Redesigning a minibinder for an FeS cluster biogenesis protein

The target is an FeS cluster biogenesis domain-containing protein from Dehalococcoidia bacterium DG_22.

Target sequence: MVTVTDRATQELRNMLAEASPEEGQTLRLVARAEGGFAVGLDQVRGDDKVVEAGGERVLVIASGLAETLEGAVIDVQETETGPKLTIS

Starting binder: NLKKELKKLLKKLSKSDRRQLERQFDKGWKLVEKDPELAEKFLDAFIEVVEVILENKDEVPRFVFKFRFGDIKIKISIKKQ

Modelled complex:
């Protein structure tokens, strides 16, 4: 199970609202080749792990990635260039 | 040197992706160009954006990035087709 902190939930909501998603889109977690993560906008796909906050979808994670992240916590850290998602 | 690195990376993108990113680079650059410290941080951030896109060409139809440079907020979005 992937856990999302309250701080991260709020940042994900902000990012989604600011991204002007098309109908049915939400944020998708993308693993980087060198480590770390990025987010994109995508439709929910069949086997996605769906993360909700306050009854709204805020993040989807492909099933394969979700399996590698079993037990992980998604949080957010303030950096010199703004808030960044962290996964530990 | 950072501008040279960025130009090299941008050439690796599709024509469509490059045009989108160059437009968004120009918008952001105008906000930071007069402050050398912010300009350097913006260049570093933009290089990372291009690297993420190059690494993950087909993962999502659209990438989104958000940065803050002091009081200046910059959002970058690129739509893959």

All structures and outcomes here are computed, so each effect reflects a comparison of predictions rather than a measurement.

The first trial makes two replacements on the binder's first strand, K66->L and R68->Y. K66 forms salt bridges with the target's E11 and E18, and R68 with its E78. We'd expect weaker binding than with the parent sequence, our best design so far, which stays. Those bridges vanish, as does the binder's backbone hydrogen bond from V64 to target V39. Acidic patches probably suit the charged originals better.

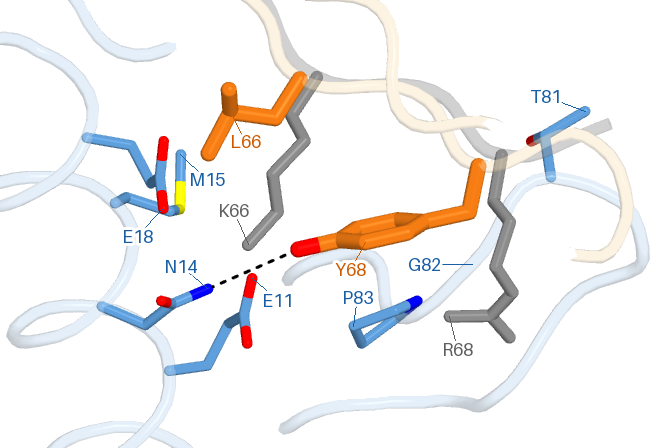
K66->L and R68->Y near target E11, E18 and T81, with old side chains gray, new ones orange and target residues blue. Only one of the repeated predictions is pictured each time, with dashes for its possible hydrogen bonds; the discussion ignores those that don't recur across predictions.

Next come P61->K, R62->Q and R68->Q. Loop residue P61 rests on the target's L41 and D42, R62 hydrogen-bonds to the backbone of its A19 and L41, and R68 pairs with its E78. The predicted outcome is a steep decline. No reliable pose emerges, leaving no contacts to explain why.

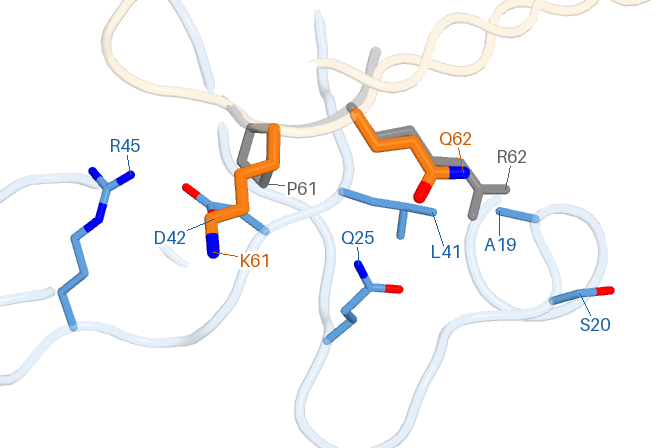
P61->K and R62->Q beside target A19, L41 and D42.

F63->L and V64->I alter neighboring strand residues, one touching the target's V30, the other its V39 and L41. Modelled binding is much stronger, and this becomes the parent sequence. L63 only grazes the target, I64 keeps the backbone bond to V39, and binder E55 gains a hydrogen bond to the backbone of target A33. The strand may sit better, though the contacts hardly explain so large a gain.

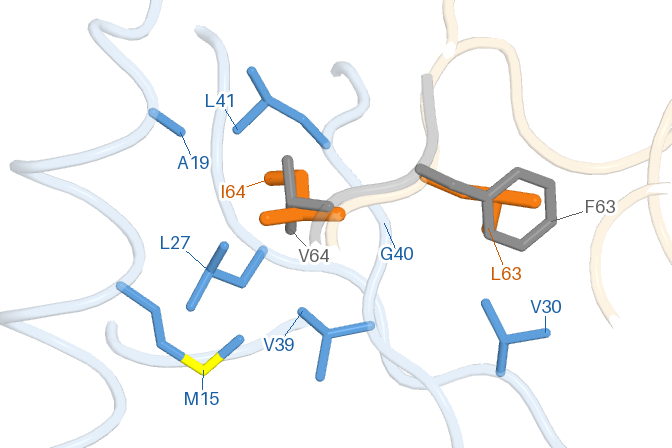
F63->L and V64->I near target V30, V39 and L41.

L63->Q, K66->N and R68->A change that grazing leucine and the two residues paired with the target's E11, E18 and E78. With these in place, the target is predicted to be engaged far worse, without a dependable pose. Removing a hydrophobic side chain and two positive charges together may be too much.

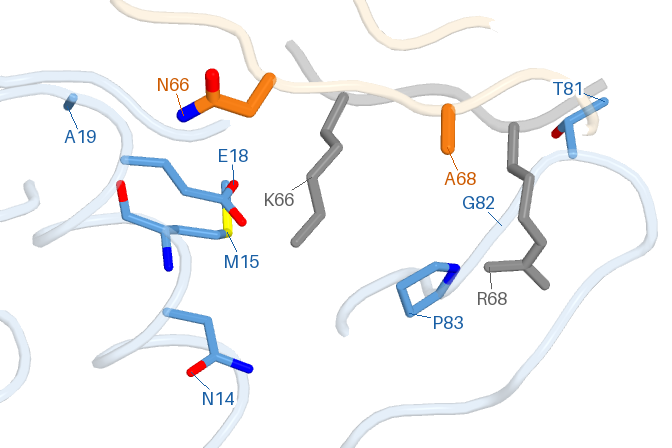
K66->N and R68->A laid onto the parent's pose, near target E18 and T81.

V60->L and I64->Y involve a loop residue lying against the target's G40 and a strand residue against its L41. Once they are made, the modelled interaction is badly undermined, and the binder's placement is uncertain. Both side chains grow, so crowding is plausible.

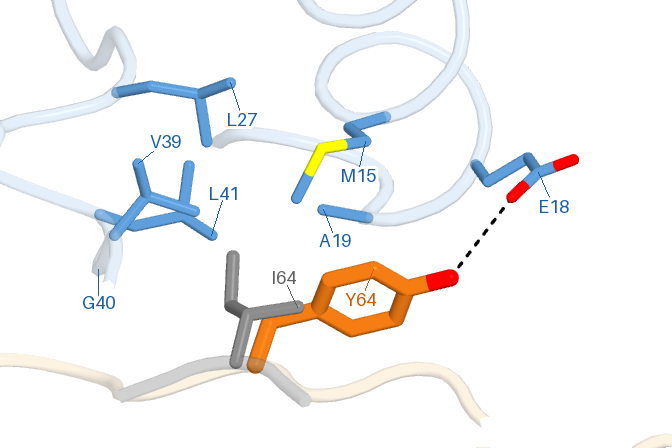
I64->Y among target M15, A19, V39 and L41.

The next trial pairs V52->T, in the third helix against the target's R32 and A38, with I64->L, against its L41. Binding is likely better, and both replacements are carried forward. T52 hydrogen-bonds to R32, while L64 reaches target A19 and retains the bond to V39. Either the new hydroxyl or leucine's different branching could be responsible.

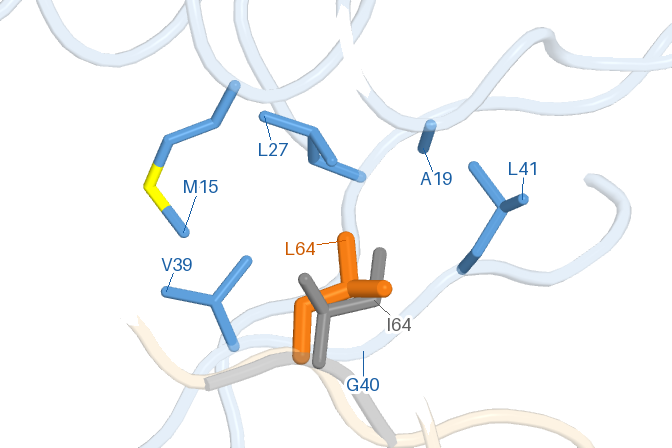
I64->L among target M15, A19, V39 and L41.

Now come N56->V, F67->Y and K75->F. N56 has no consistent partner, F67 brushes the target's T81, and K75, on the second strand, leans on its E18. We'd expect stronger binding, and all three join the parent sequence. V56 packs against target V30 and R32, F75 covers E18 and A19, and Y67 remains peripheral. Added nonpolar contact probably outweighs a lost salt bridge between binder E51 and target R32.

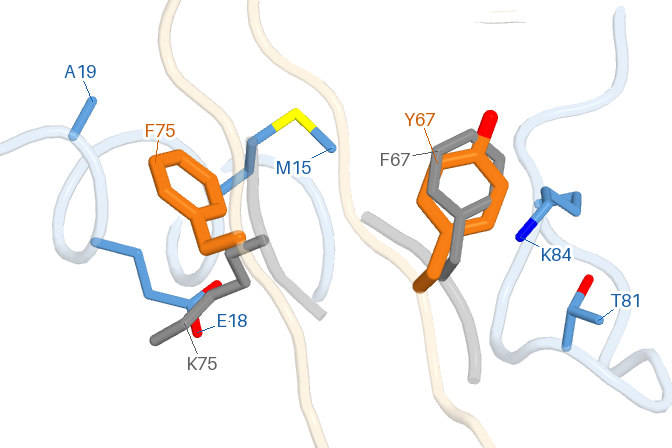
F67->Y and K75->F near target E18, A19, T81 and K84.

K41->L and R68->Q change the binder's salt-bridge partners for target E80 and E78. The predicted outcome is essentially no change, so the parent sequence stays. The leucine packs against E80 and T81, and Q68 preserves the backbone hydrogen bond to T81. These two bridges appear dispensable, at least in this combination.

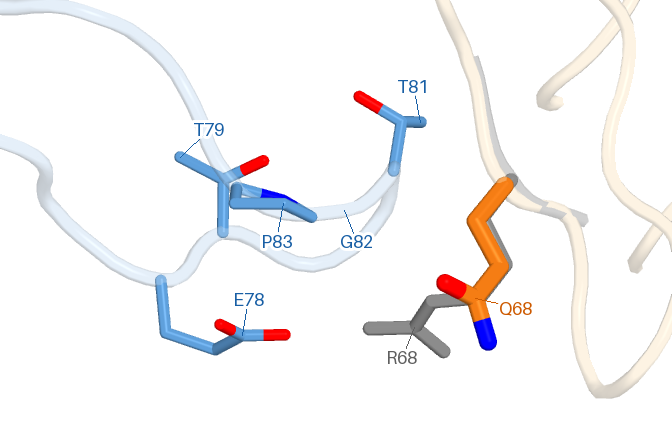
R68->Q beside target E78, T81 and G82.

L63->N and Y67->W affect two light contacts, with the target's A38 to G40 and with its T81 and K84. Modelled binding is much weaker, and no convincing pose is found. Asparagine is polar and generally poor in strands, but tryptophan's bulk could also be responsible.

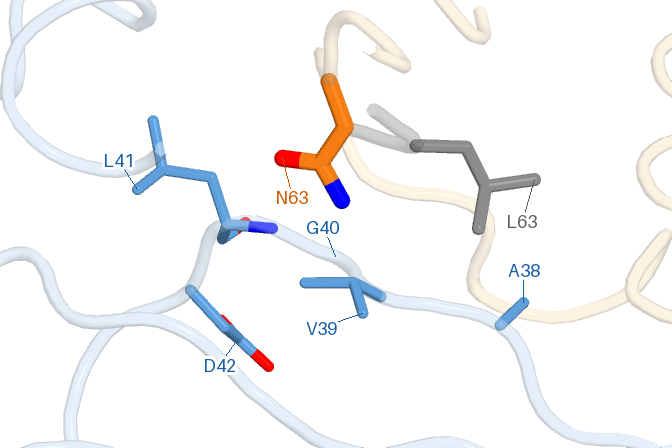
L63->N laid onto the parent's pose, beside target A38, V39 and G40.

E55->K, L64->M and F69->L come next. Helix residue E55 bridges to the target's R32 and bonds to A33, L64 nestles among its M15, A19, G40 and L41, and F69 touches its T81. The target is predicted to be engaged about as well as before, and nothing is carried forward. K55 puts like charges together but still packs on R32 and bonds to A33's backbone. M64 and L69 retain hydrophobic contacts, so packing may matter more here than charge.

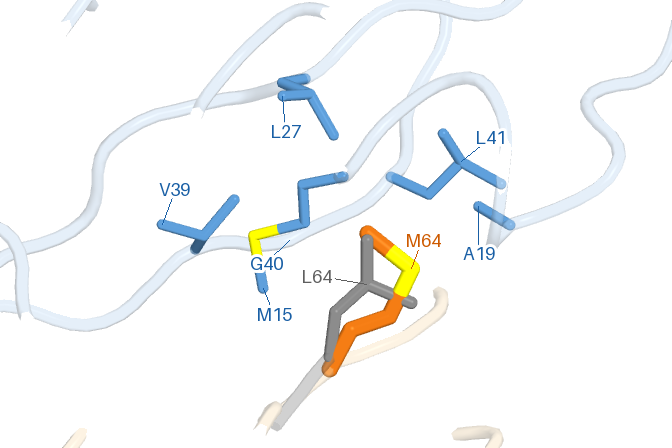
L64->M among target M15, A19, V39 and L41.

G28->A changes a second-helix residue with no regular target contact, and comes with R62->Q, at the residue bonded to the target's A19 and L41. The modelled interaction is preserved, and the parent sequence stands. Q62 loses the A19 bond but keeps its backbone bond and packing with L41, which seem sufficient.

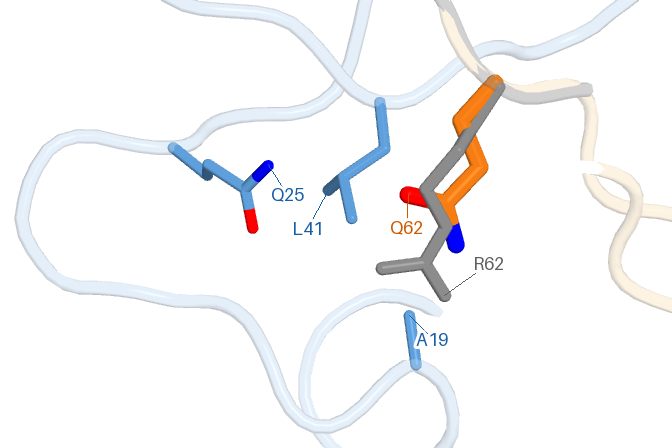
R62->Q near target A19, Q25 and L41.

R62->Q is then paired with F69->I, at the ring resting on the target's T81. Binding is likely equal to that of the parent sequence, which is retained. Q62 again holds target L41, while I69 has no lasting contact, suggesting that the ring adds little.

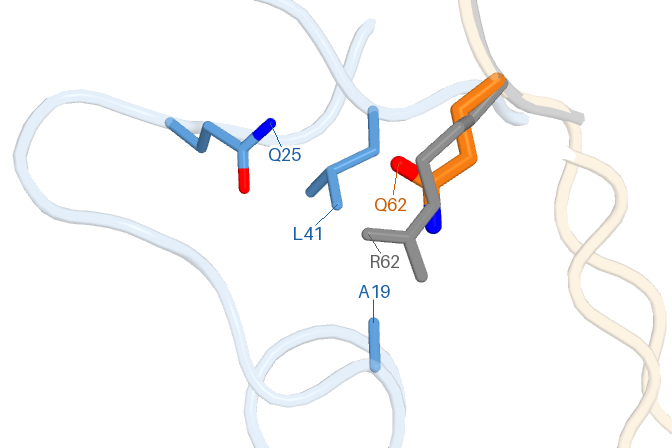
R62->Q beside target A19, Q25 and L41.

V56->E and Y67->H alter the valine against the target's V30 and R32 and the tyrosine skimming its T81 and K84. We'd expect far weaker binding. E56 still touches V30, but loses its packing on R32 and forms no salt bridge with it. A charge on this nonpolar spot is the likelier cause, though H67 also loses touch with K84.

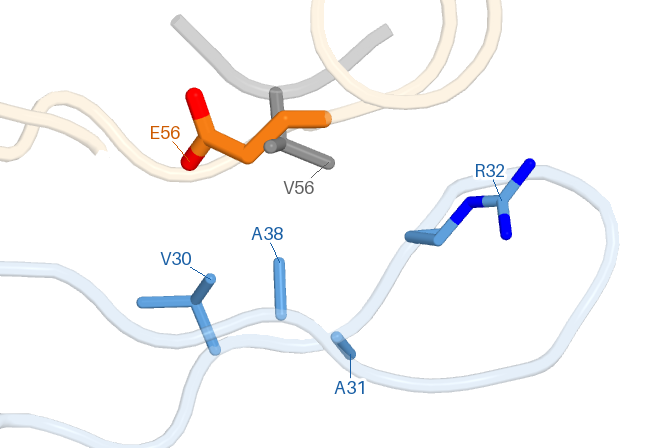
V56->E near target V30, R32 and A38.

E55->W and F75->E change the residues contacting the target's R32 and A33, and its E18 and A19. The predicted outcome is a sharp decline, with no trustworthy pose. Tryptophan may be too large, and a glutamate at 75 could repel target E18.

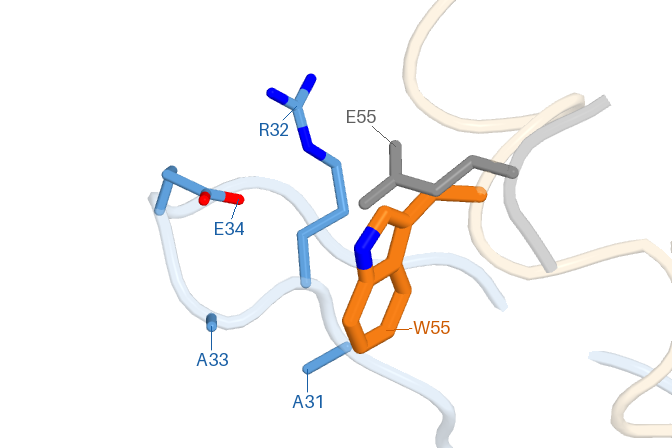
E55->W beside target R32, A33 and E34.

Next are E55->A, V60->Q and F69->W, whose original side chains meet the target's R32 and A33, its R28 and G40, and its T81, respectively. Computed binding is much weaker. The binder shifts, A55 and Q60 make no stable contacts, and W69 only brushes T81. Losing packing in both helix and loop may unseat it.

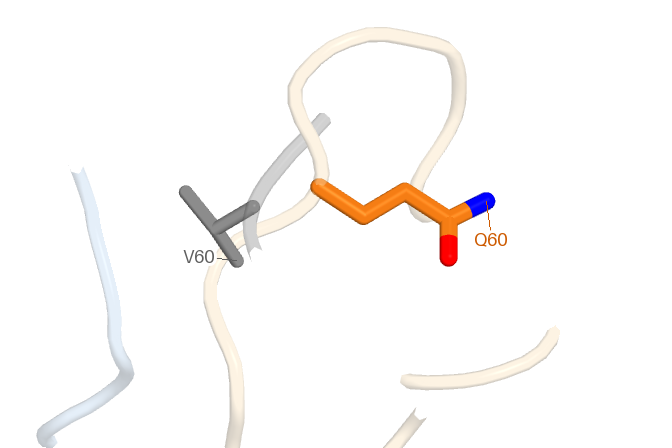
V60->Q with the old binder laid onto the new pose, where no target residue is close enough to draw.

L63->E and F69->Y affect the leucine grazing the target's A38 to G40 and the ring on its T81. The target is predicted to be engaged far worse, and the pose is unresolved. Every variant with a polar residue at 63 has fared this way, hinting that leucine matters despite its light contacts, though none changes it alone.

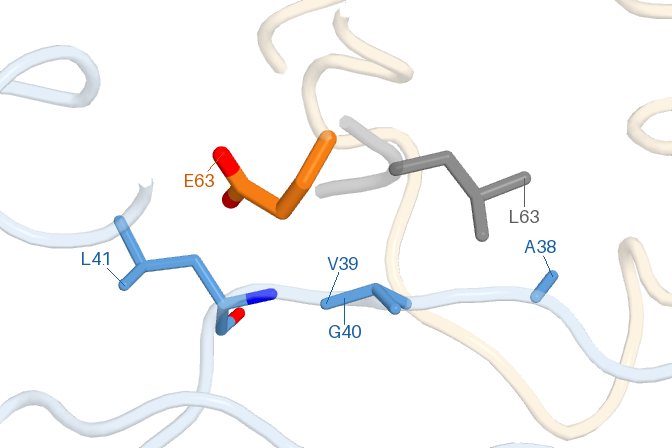
L63->E laid onto the parent's pose, near target A38, V39 and G40.

K27->R, K41->L and R62->Q combine a second-helix position lacking steady target contact with the partners of target E80 and of target A19 and L41. The modelled interaction is preserved, and the parent sequence stays. R27 finds no partner, the new leucine packs on E80 and T81, and Q62 holds target L41, so the retained packing and backbone bond probably suffice.

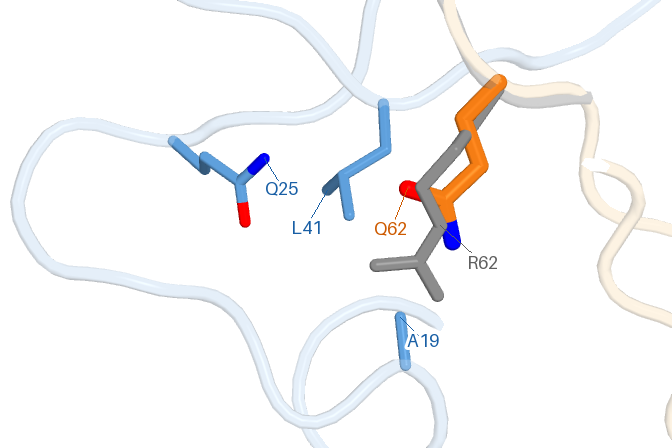
R62->Q with target A19, Q25 and L41.

The best design overall is the one from the seventh trial, predicted to bind far better than the start. It carries V52->T, N56->V, F63->L, V64->L, F67->Y and K75->F.

Final binder: NLKKELKKLLKKLSKSDRRQLERQFDKGWKLVEKDPELAEKFLDAFIEVVETILEVKDEVPRLLFKYRFGDIKIFISIKKQ

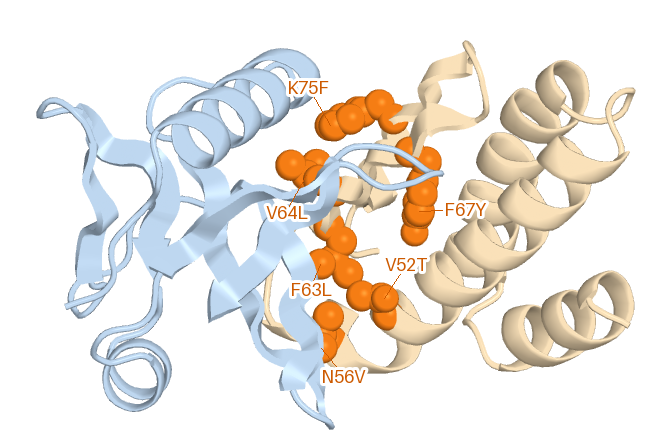
The final complex, with the target pale blue, the binder pale orange and side chains that differ from the start as orange spheres.

The predictions favor a binder whose first strand makes backbone hydrogen bonds from positions 62, 64 and 68 to the target's L41, V39 and T81. They favor leucine at 63 and a medium-sized hydrophobic residue, leucine or methionine, at 64, facing the target's M15, A19 and L41. Around the target's V30 and R32, the preferred binder has threonine at 52, valine at 56 and a long side chain at 55. It also keeps P61 and V60 in the loop, and K66 and F75 by the target's E18.

Binder positions 41, 62 and 68 can give up their charge, and 69 accepts leucine or isoleucine. Judging only from combined replacements, the predictions discourage polar residues at 60 and 63, acids at 56 and 75, alanine at 55, and large aromatics at 55 and 64.